The surface our binder covers is the exposed edge of a β-strand, with the loop that follows it and a neighbouring patch of largely nonpolar side chains. It belongs to a Zn-ribbon domain-containing OB-fold protein from Betaproteobacteria.

Here is the target: MLEQGEFADYTESFPTPRVTQDALPYWAAVKEGRLLFQRCPACRGAIFPPRSICPMCEAGATPAWEESKGAGSIYSFSVVHRPPSAVWRAHAPYTIGLVRLNEDWFLFTEIEGRPEDMAVDKRVQVAFPEREVALPVFRLVGEDAPR

And here is our starting minibinder, 71 residues long: GEDVLVFDIQLRAPDDPDVDPEVKRFIEAVLRFLVENEDLDIDIDDVVFVVEEQRDDDRLIFRVYIYYPRN

Structure prediction before any mutation:
């Protein structure tokens, strides 16, 4: 079946603190606790990261902004045991990874939860924690480890 | 001296037997995230890494060691 292309492009999908012209609406929405992606009006494909022209249709269609419901599943992930700095070592182990959103696009960011609860296909929901750098993160759905 | 970055990766078990390009791409994504967000100061093109494969039922698990100079 068709799995090429999308997998090869996922490294270009993760959010960064850099702000580009095409990504301004995305980052403005993150500050409001909203997750945006783009949809091609011609081919109906989901587009991320934000672009000015649909990469899939040669008609040069302009992608439209669409709000994601923020629900998805873990596609691939990494548990970081020994990160590069002392600050991050105090928080290790922690999880980062690739989430497939239900709208059929990918986002690479932090996945909150216990490392032992992480698995491919686990359901997640986007969250917007108050941090110095406002990045969206994902949280595991349905299991609350601490009571 | 040198320091070491250690992380695990778990990939969706592919139907495609050629897993190595997917592993390399995911390792690169992890490294780019750490460079951009966690003060990792490396040239990704110059890193030396060791990968240990471990299969656990229907999962592919890799432990990755990245050795880099510490200034």
């Amino acid at each position: 079946m068709l799995e090429q292309g999308e997998f090869a492009d996922y490294t270009e999908s993760f959010p960064t603190p850099r702000v580009t012209q095409d990504a301004l609406p995305y980052w403005a929405a993150v500050k409001e606790g909203r997750l945006l992606f783009q949809r091609c009006p011609a081919c109906r494909g989901a587009i991320f990261p934000p672009r000015s022209i649909c990469p899939m249709c040669e008609a040069g269609a302009t992608p439209a902004w669409e709000e994601s419901k923020g629900a998805g599943s873990i596609y691939s992930f990494s548990v970081v045991h020994r990160p590069p700095s002392a600050v991050w070592r105090a928080h290790a182990p922690y999880t980062i990874g690739l989430v497939r959103l239900n709208e059929d696009w990918f986002l690479f960011t932090e996945i909150e939860g216990r490392p032992e609860d992480m698995a491919v296909d686990k359901r997640v929901q986007v969250a917007f924690p108050e941090r110095e750098v406002a990045l969206p993160v994902f949280r595991l759905v349905g299991e609350d480890a601490p009571r | 001296g040198e320091d070491v970055l250690v992380f695990d990766i778990q990939l969706r078990a592919p139907d495609d037997p050629d897993v190595d390009p997917e592993v390399k791409r995911f390792i690169e994504a992890v490294l780019r995230f750490l460079v951009e967000n966690e003060d990792l100061d490396i040239d990704i093109d110059d890193v030396v890494f060791v990968v240990e494969e471990q299969r656990d039922d229907d999962r592919l698990i890799f432990r990755v060691y990245i050795y880099y100079p510490r200034n």

The binder's first strand pairs with target residues F77 to R82, and its first helix lies across target F7, I96 and F108. Every structure and binding change here is computed, and none is confirmed by measurement. Each variant edits the current lead, which at first is the starting design.

## R70M

R70M, in the binder's third strand, may leave it about as potent a binder as the current lead. Methionine removes a positive charge near the target's R89 but finds no steady partner. That repulsion apparently costs little, and we keep arginine.

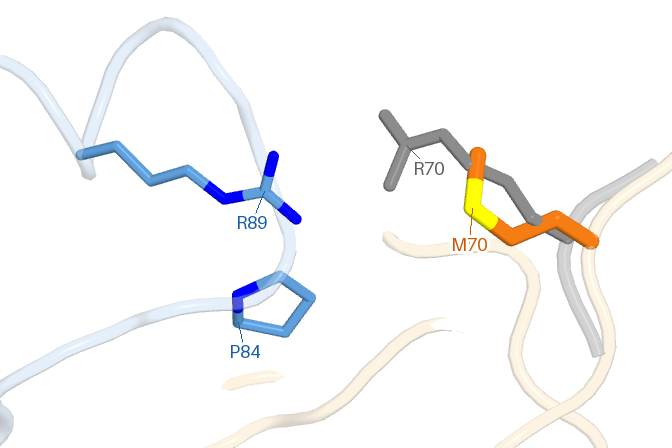
R70M beside target P84 and R89, with the old side chain gray, the new one orange and target residues blue. Here and below, any dashes link polar atoms that lie close in one sampled model; the description keeps to bonds found in a majority of the models.

## Q10M

Given Q10M, in the first strand, the variant is expected to roughly equal the current lead. Both residues rest against target F77 and hydrogen-bond to it backbone to backbone, so the glutamine amide seems dispensable. The lead stands.

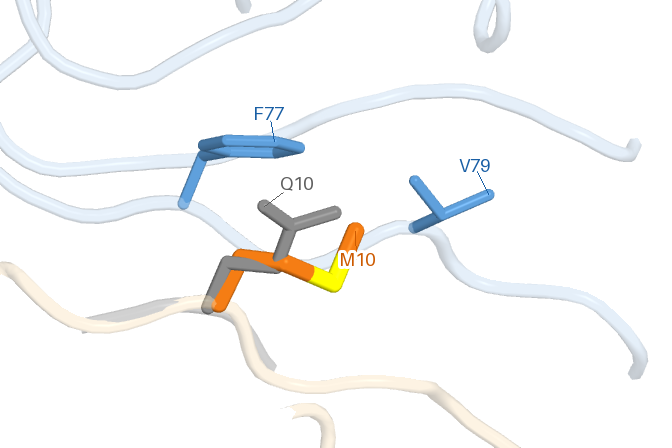
Q10M with target F77 and V79.

## E22D

For the E22D variant, predicted affinity falls. In the binder's helix, glutamate leans on the target's F7, while aspartate, one methylene shorter, has no lasting contact. Reach may matter here.

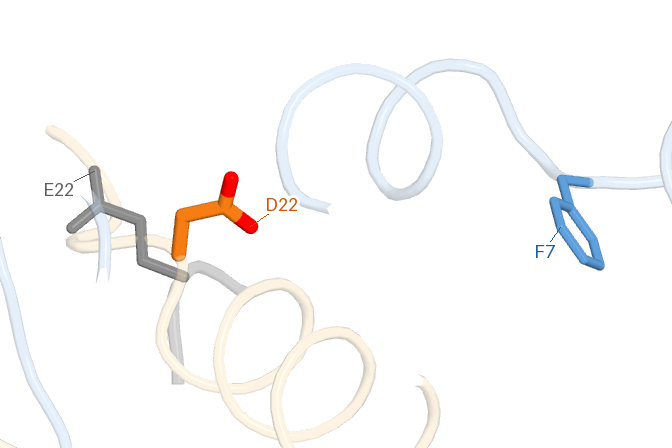
E22D with target F7.

## E22M and E38V

Once E22M and E38V are in the sequence, modelled affinity is much lower. Methionine still meets target F7. In the loop after the helix, valine stays against target W88 and Y94, but gives up P84 and the hydrogen bond to Y94. Binder D3 also loses its salt bridges to target R82 and R89, and binder V4 its hydrogen bond to R82. We cannot divide the blame between the edits.

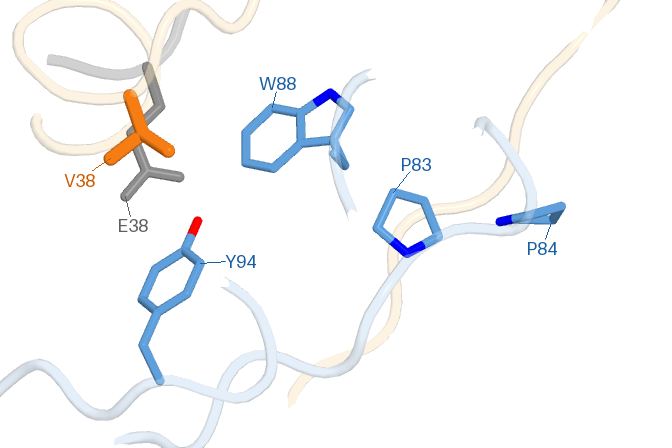
E38V with target P83, P84, W88 and Y94.

## R25E

Predicted affinity after R25E is reduced. This helix arginine lies against the target's F7, and glutamate does not. New polar contacts form elsewhere, but they apparently fail to make up for a long side chain covering an aromatic ring.

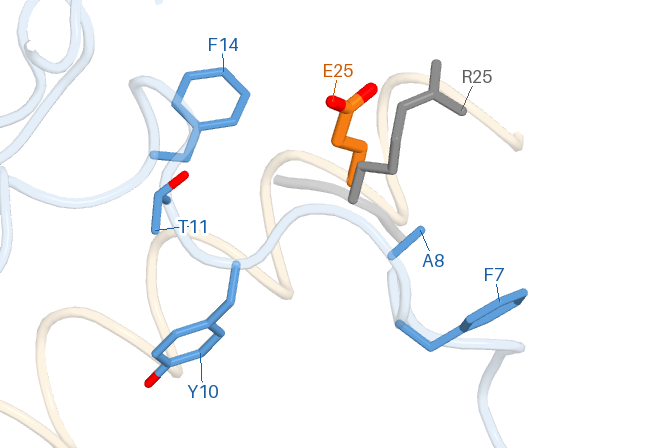
R25E with target F7, Y10 and F14.

## V30A

Binding after V30A is, by prediction, greatly reduced. Valine in the helix fits against target I96, whereas alanine meets F108 as the binder shifts, and the links from binder D3 and V4 to the target arginines break. Valine's bulk probably helps seat the helix.

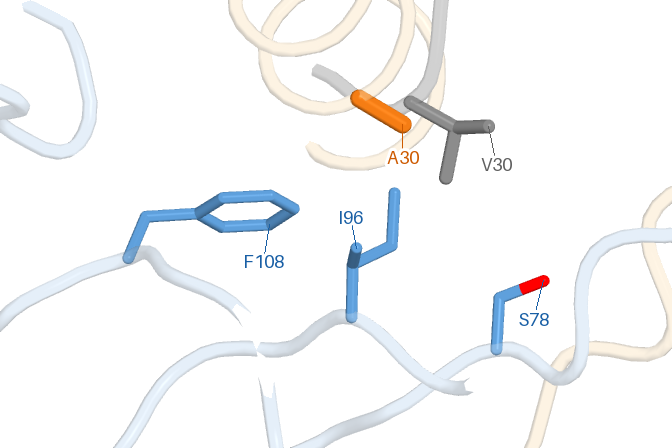
V30A with target S78, I96 and F108.

## L11W and R12G

L11W with R12G may render the binder far less potent than the current lead. In the loop after the first strand, leucine only grazes the target, while arginine lies along target Y75 and V120 and forms a salt bridge with D121. The variant has no reliable bound structure, so either the added bulk or the lost arginine could be responsible.

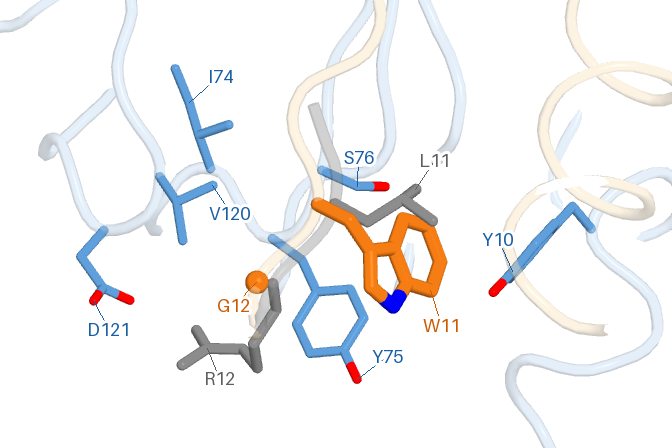
L11W and R12G with target Y75, S76, V120 and D121.

## R12E

Given R12E, the variant is expected to fall far short of the current lead. Again the binder cannot be placed with confidence, and this time the arginine is the only change. Glutamate would put a negative charge beside the target's D121, plausibly turning attraction into repulsion.

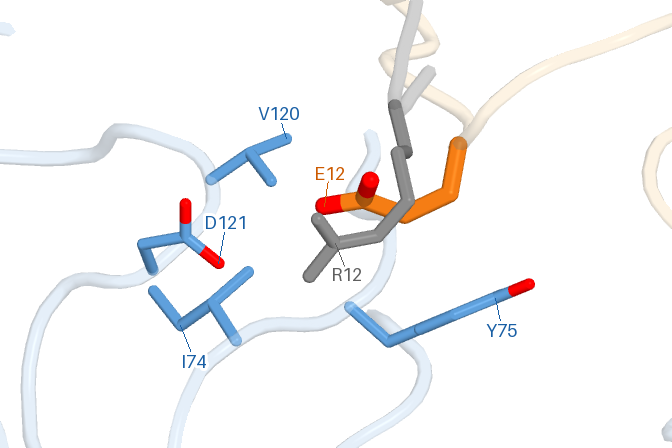
R12E with target Y75, V120 and D121.

## L5E

For the L5E variant, computed affinity falls sharply. This first-strand leucine sits against target P83, and with glutamate no dependable complex emerges. A proline ring offers a carboxylate no partner, which suggests that this spot needs a nonpolar side chain.

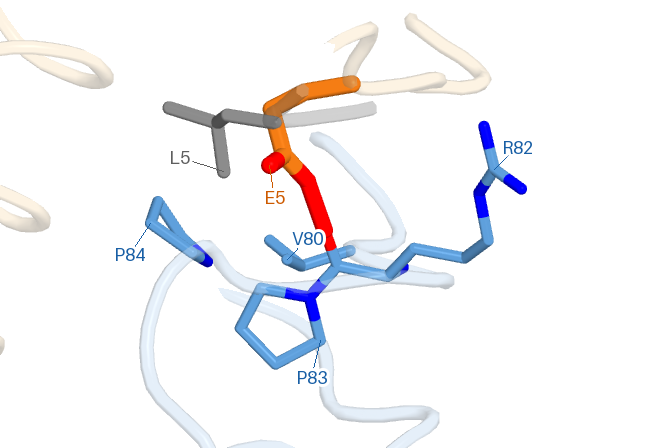
L5E with target R82, P83 and P84.

## Q10Y and F26K

With Q10Y and F26K in place, predicted affinity is much lower. Tyrosine preserves the strand pairing with target F77 and adds contact with V79. In the helix, phenylalanine nestles among target Y10, S76, F77 and F108, but lysine holds only S76, with a hydrogen bond, and the binder shifts. Placing a charge among those rings is a likely cost, though the pair does not isolate it.

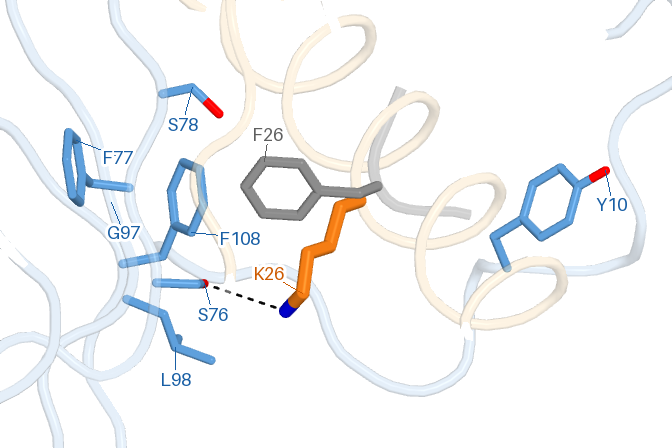
F26K with target Y10, S76, F77 and F108.

## F26V

Modelled affinity after F26V is reduced. Valine only brushes target S76 and S78, leaving the aromatic neighbours behind, and the binder moves again. Being nonpolar seems insufficient here without the size of a ring.

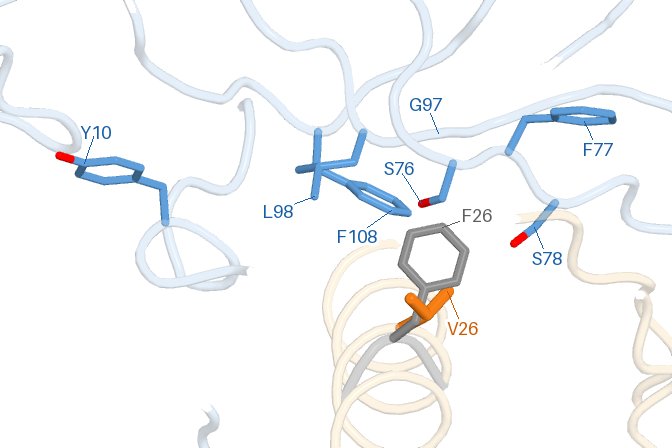
F26V with target Y10, S76, S78 and F108.

## F7Y and E38D

Binding after F7Y and E38D is, in the prediction, much weaker. The binder's F7, in the first strand, touches target V80, and tyrosine adds S78 and I96. The shorter aspartate, however, loses glutamate's hold on target P84, W88 and Y94, and binder D3 and V4 again let go of the target arginines. Either edit could contribute.

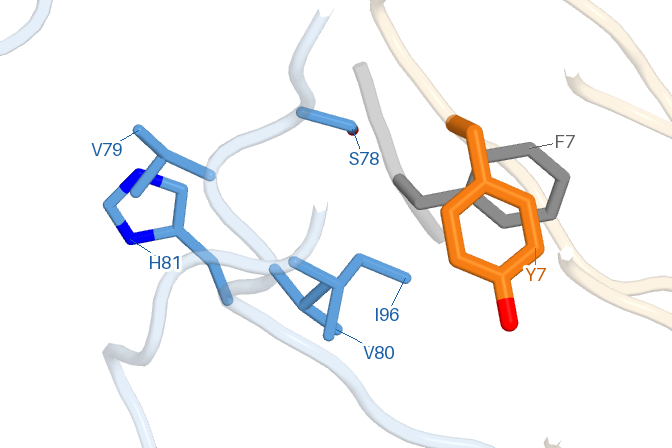
F7Y with target S78, V80 and I96.

## R25T

R25T may make the binder less potent than the current lead. Threonine, like glutamate, loses the target's F7. Since a neutral replacement also suffers, negative charge alone cannot explain both results, and arginine's length or positive charge probably helps.

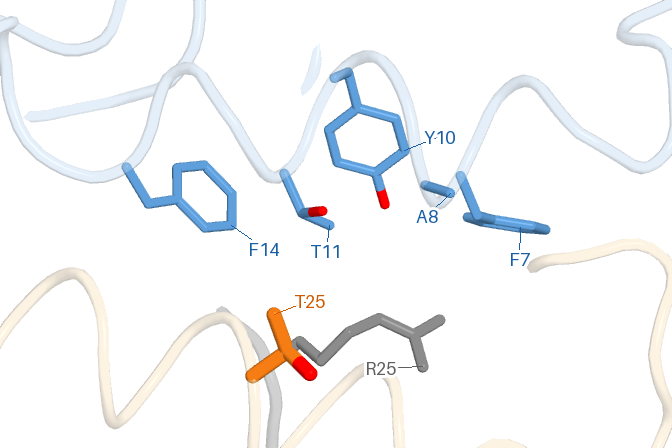
R25T with target F7, Y10 and F14.

## V6N

Given V6N, we expect binding to fall well short of the current lead. The backbone still pairs with target H81 and R82, but asparagine loses valine's side-chain contact with R82. It also favors β-strands less, which may help explain so large a drop.

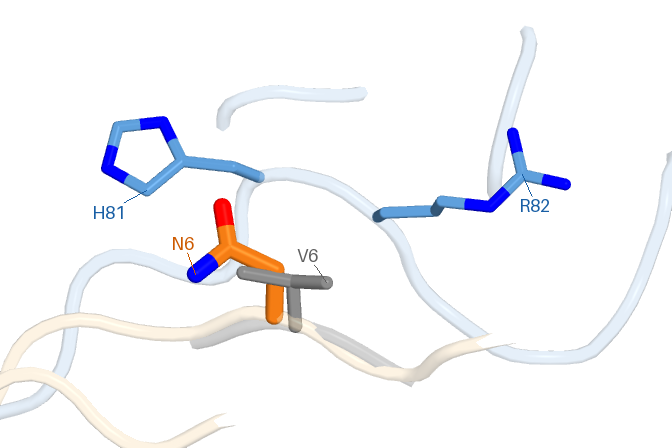
V6N with target H81 and R82.

## E22Q

For the E22Q variant, predicted affinity drops. Glutamine leaves the target's F7 and only skims L2. It is as long as glutamate, so reach cannot be the whole story, and because aspartate also falls short, neither can charge. The starting design is still our lead.

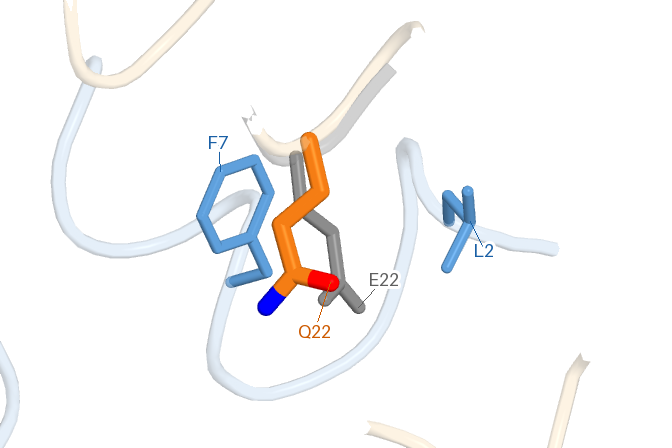
E22Q with target L2 and F7.

## L34F

Once L34F is in the sequence, predicted affinity is higher. Leucine, late in the helix, makes only glancing contact with target Y94. Phenylalanine reaches V80 and P84, probably filling nonpolar space that leucine leaves open. Binder L5 also gains target P84, and binder R25 gains target F14. This variant becomes the current lead.

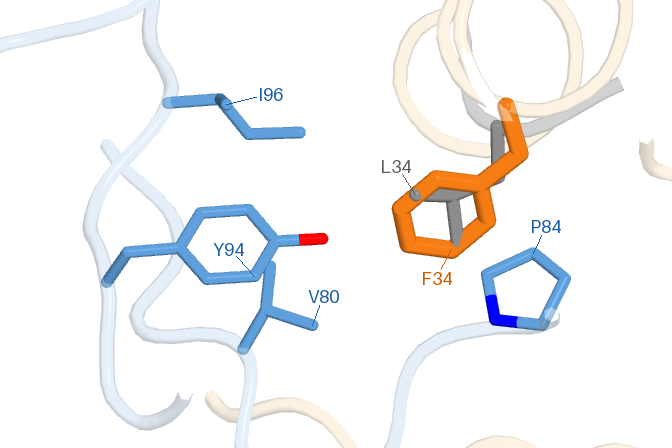
L34F with target V80, P84, Y94 and I96.

## L5I and V6I

Computed affinity after L5I and V6I is improved. Binder I5 keeps target P84 but releases P83, I6 retains valine's contacts with target H81 and R82, and binder R63 loses its hydrogen bond to H81. These contacts do not explain the gain. Isoleucine is nonpolar and suits strands, which may help, but neither edit earns the credit alone. Both join L34F in the current lead.

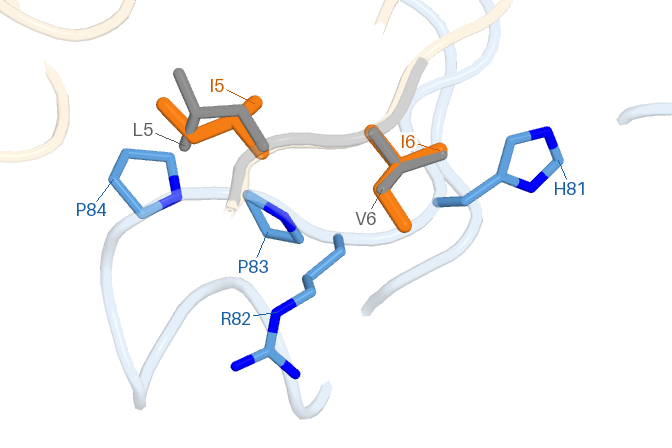
L5I and V6I with target H81, R82, P83 and P84.

## K24R and E38H

Binding after K24R and E38H is predicted to be reduced. Lysine in the helix lightly brushes target E3, E6 and F7, while arginine finds no stable contact. Histidine preserves glutamate's interactions and lies closer against target Y94. Meanwhile binder F26 loses target F14, and binder I27 and E28 lose target F7, so a loosened helix may be the cost.

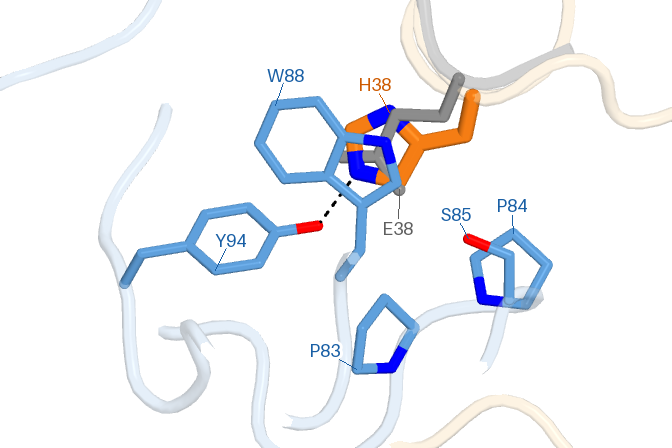
E38H with target P84, W88 and Y94.

## E28R and E38H

E28R with E38H may leave the binder about as potent as the current lead. Arginine gives up the helix glutamate's contacts with target F7 and Y10. Histidine keeps target W88 and the hydrogen bond to Y94 but loses P84, while binder D39 picks up target S85. Histidine seems tolerable in this company, though the edits could be offsetting each other. We carry neither forward.

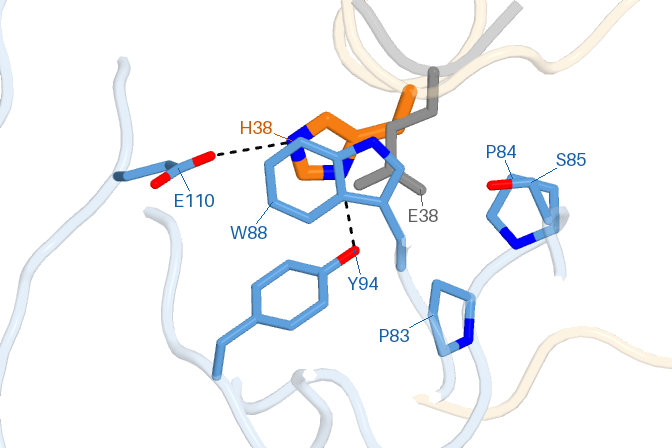
E38H with target P84, S85, W88 and Y94.

## The design and its target

The best design overall carries L5I, V6I and L34F, has a confidently modelled interface, and is predicted to bind better than the start.

Its sequence is: GEDVIIFDIQLRAPDDPDVDPEVKRFIEAVLRFFVENEDLDIDIDDVVFVVEEQRDDDRLIFRVYIYYPRN

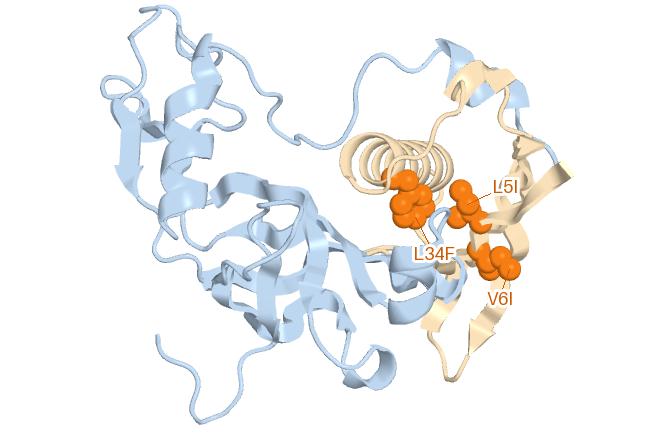
The final complex, with the target pale blue, the binder pale orange and the side chains that differ from the start as orange spheres.

So what does this target want? The predictions favor a binder strand paired along target F77 to R82, with nonpolar side chains at binder positions 5 and 6, and isoleucine at both doing best. Charged contacts flank that strand: binder D3 meets target R82 and R89, and binder R12 meets target D121.

In the binder's helix, they favor a large aromatic at 26, valine over alanine at 30, and phenylalanine at 34 to reach target V80 and P84. They also favor retaining E22 and R25, although their contacts vary between models. Binder position 38 appears to suit a side chain that can hydrogen-bond to target Y94, though it never changes alone. Methionine at 10 or 70 makes little difference.

The predictions argue against a negative charge at binder position 5 or 12, asparagine at 6, and smaller side chains at 26 or 30.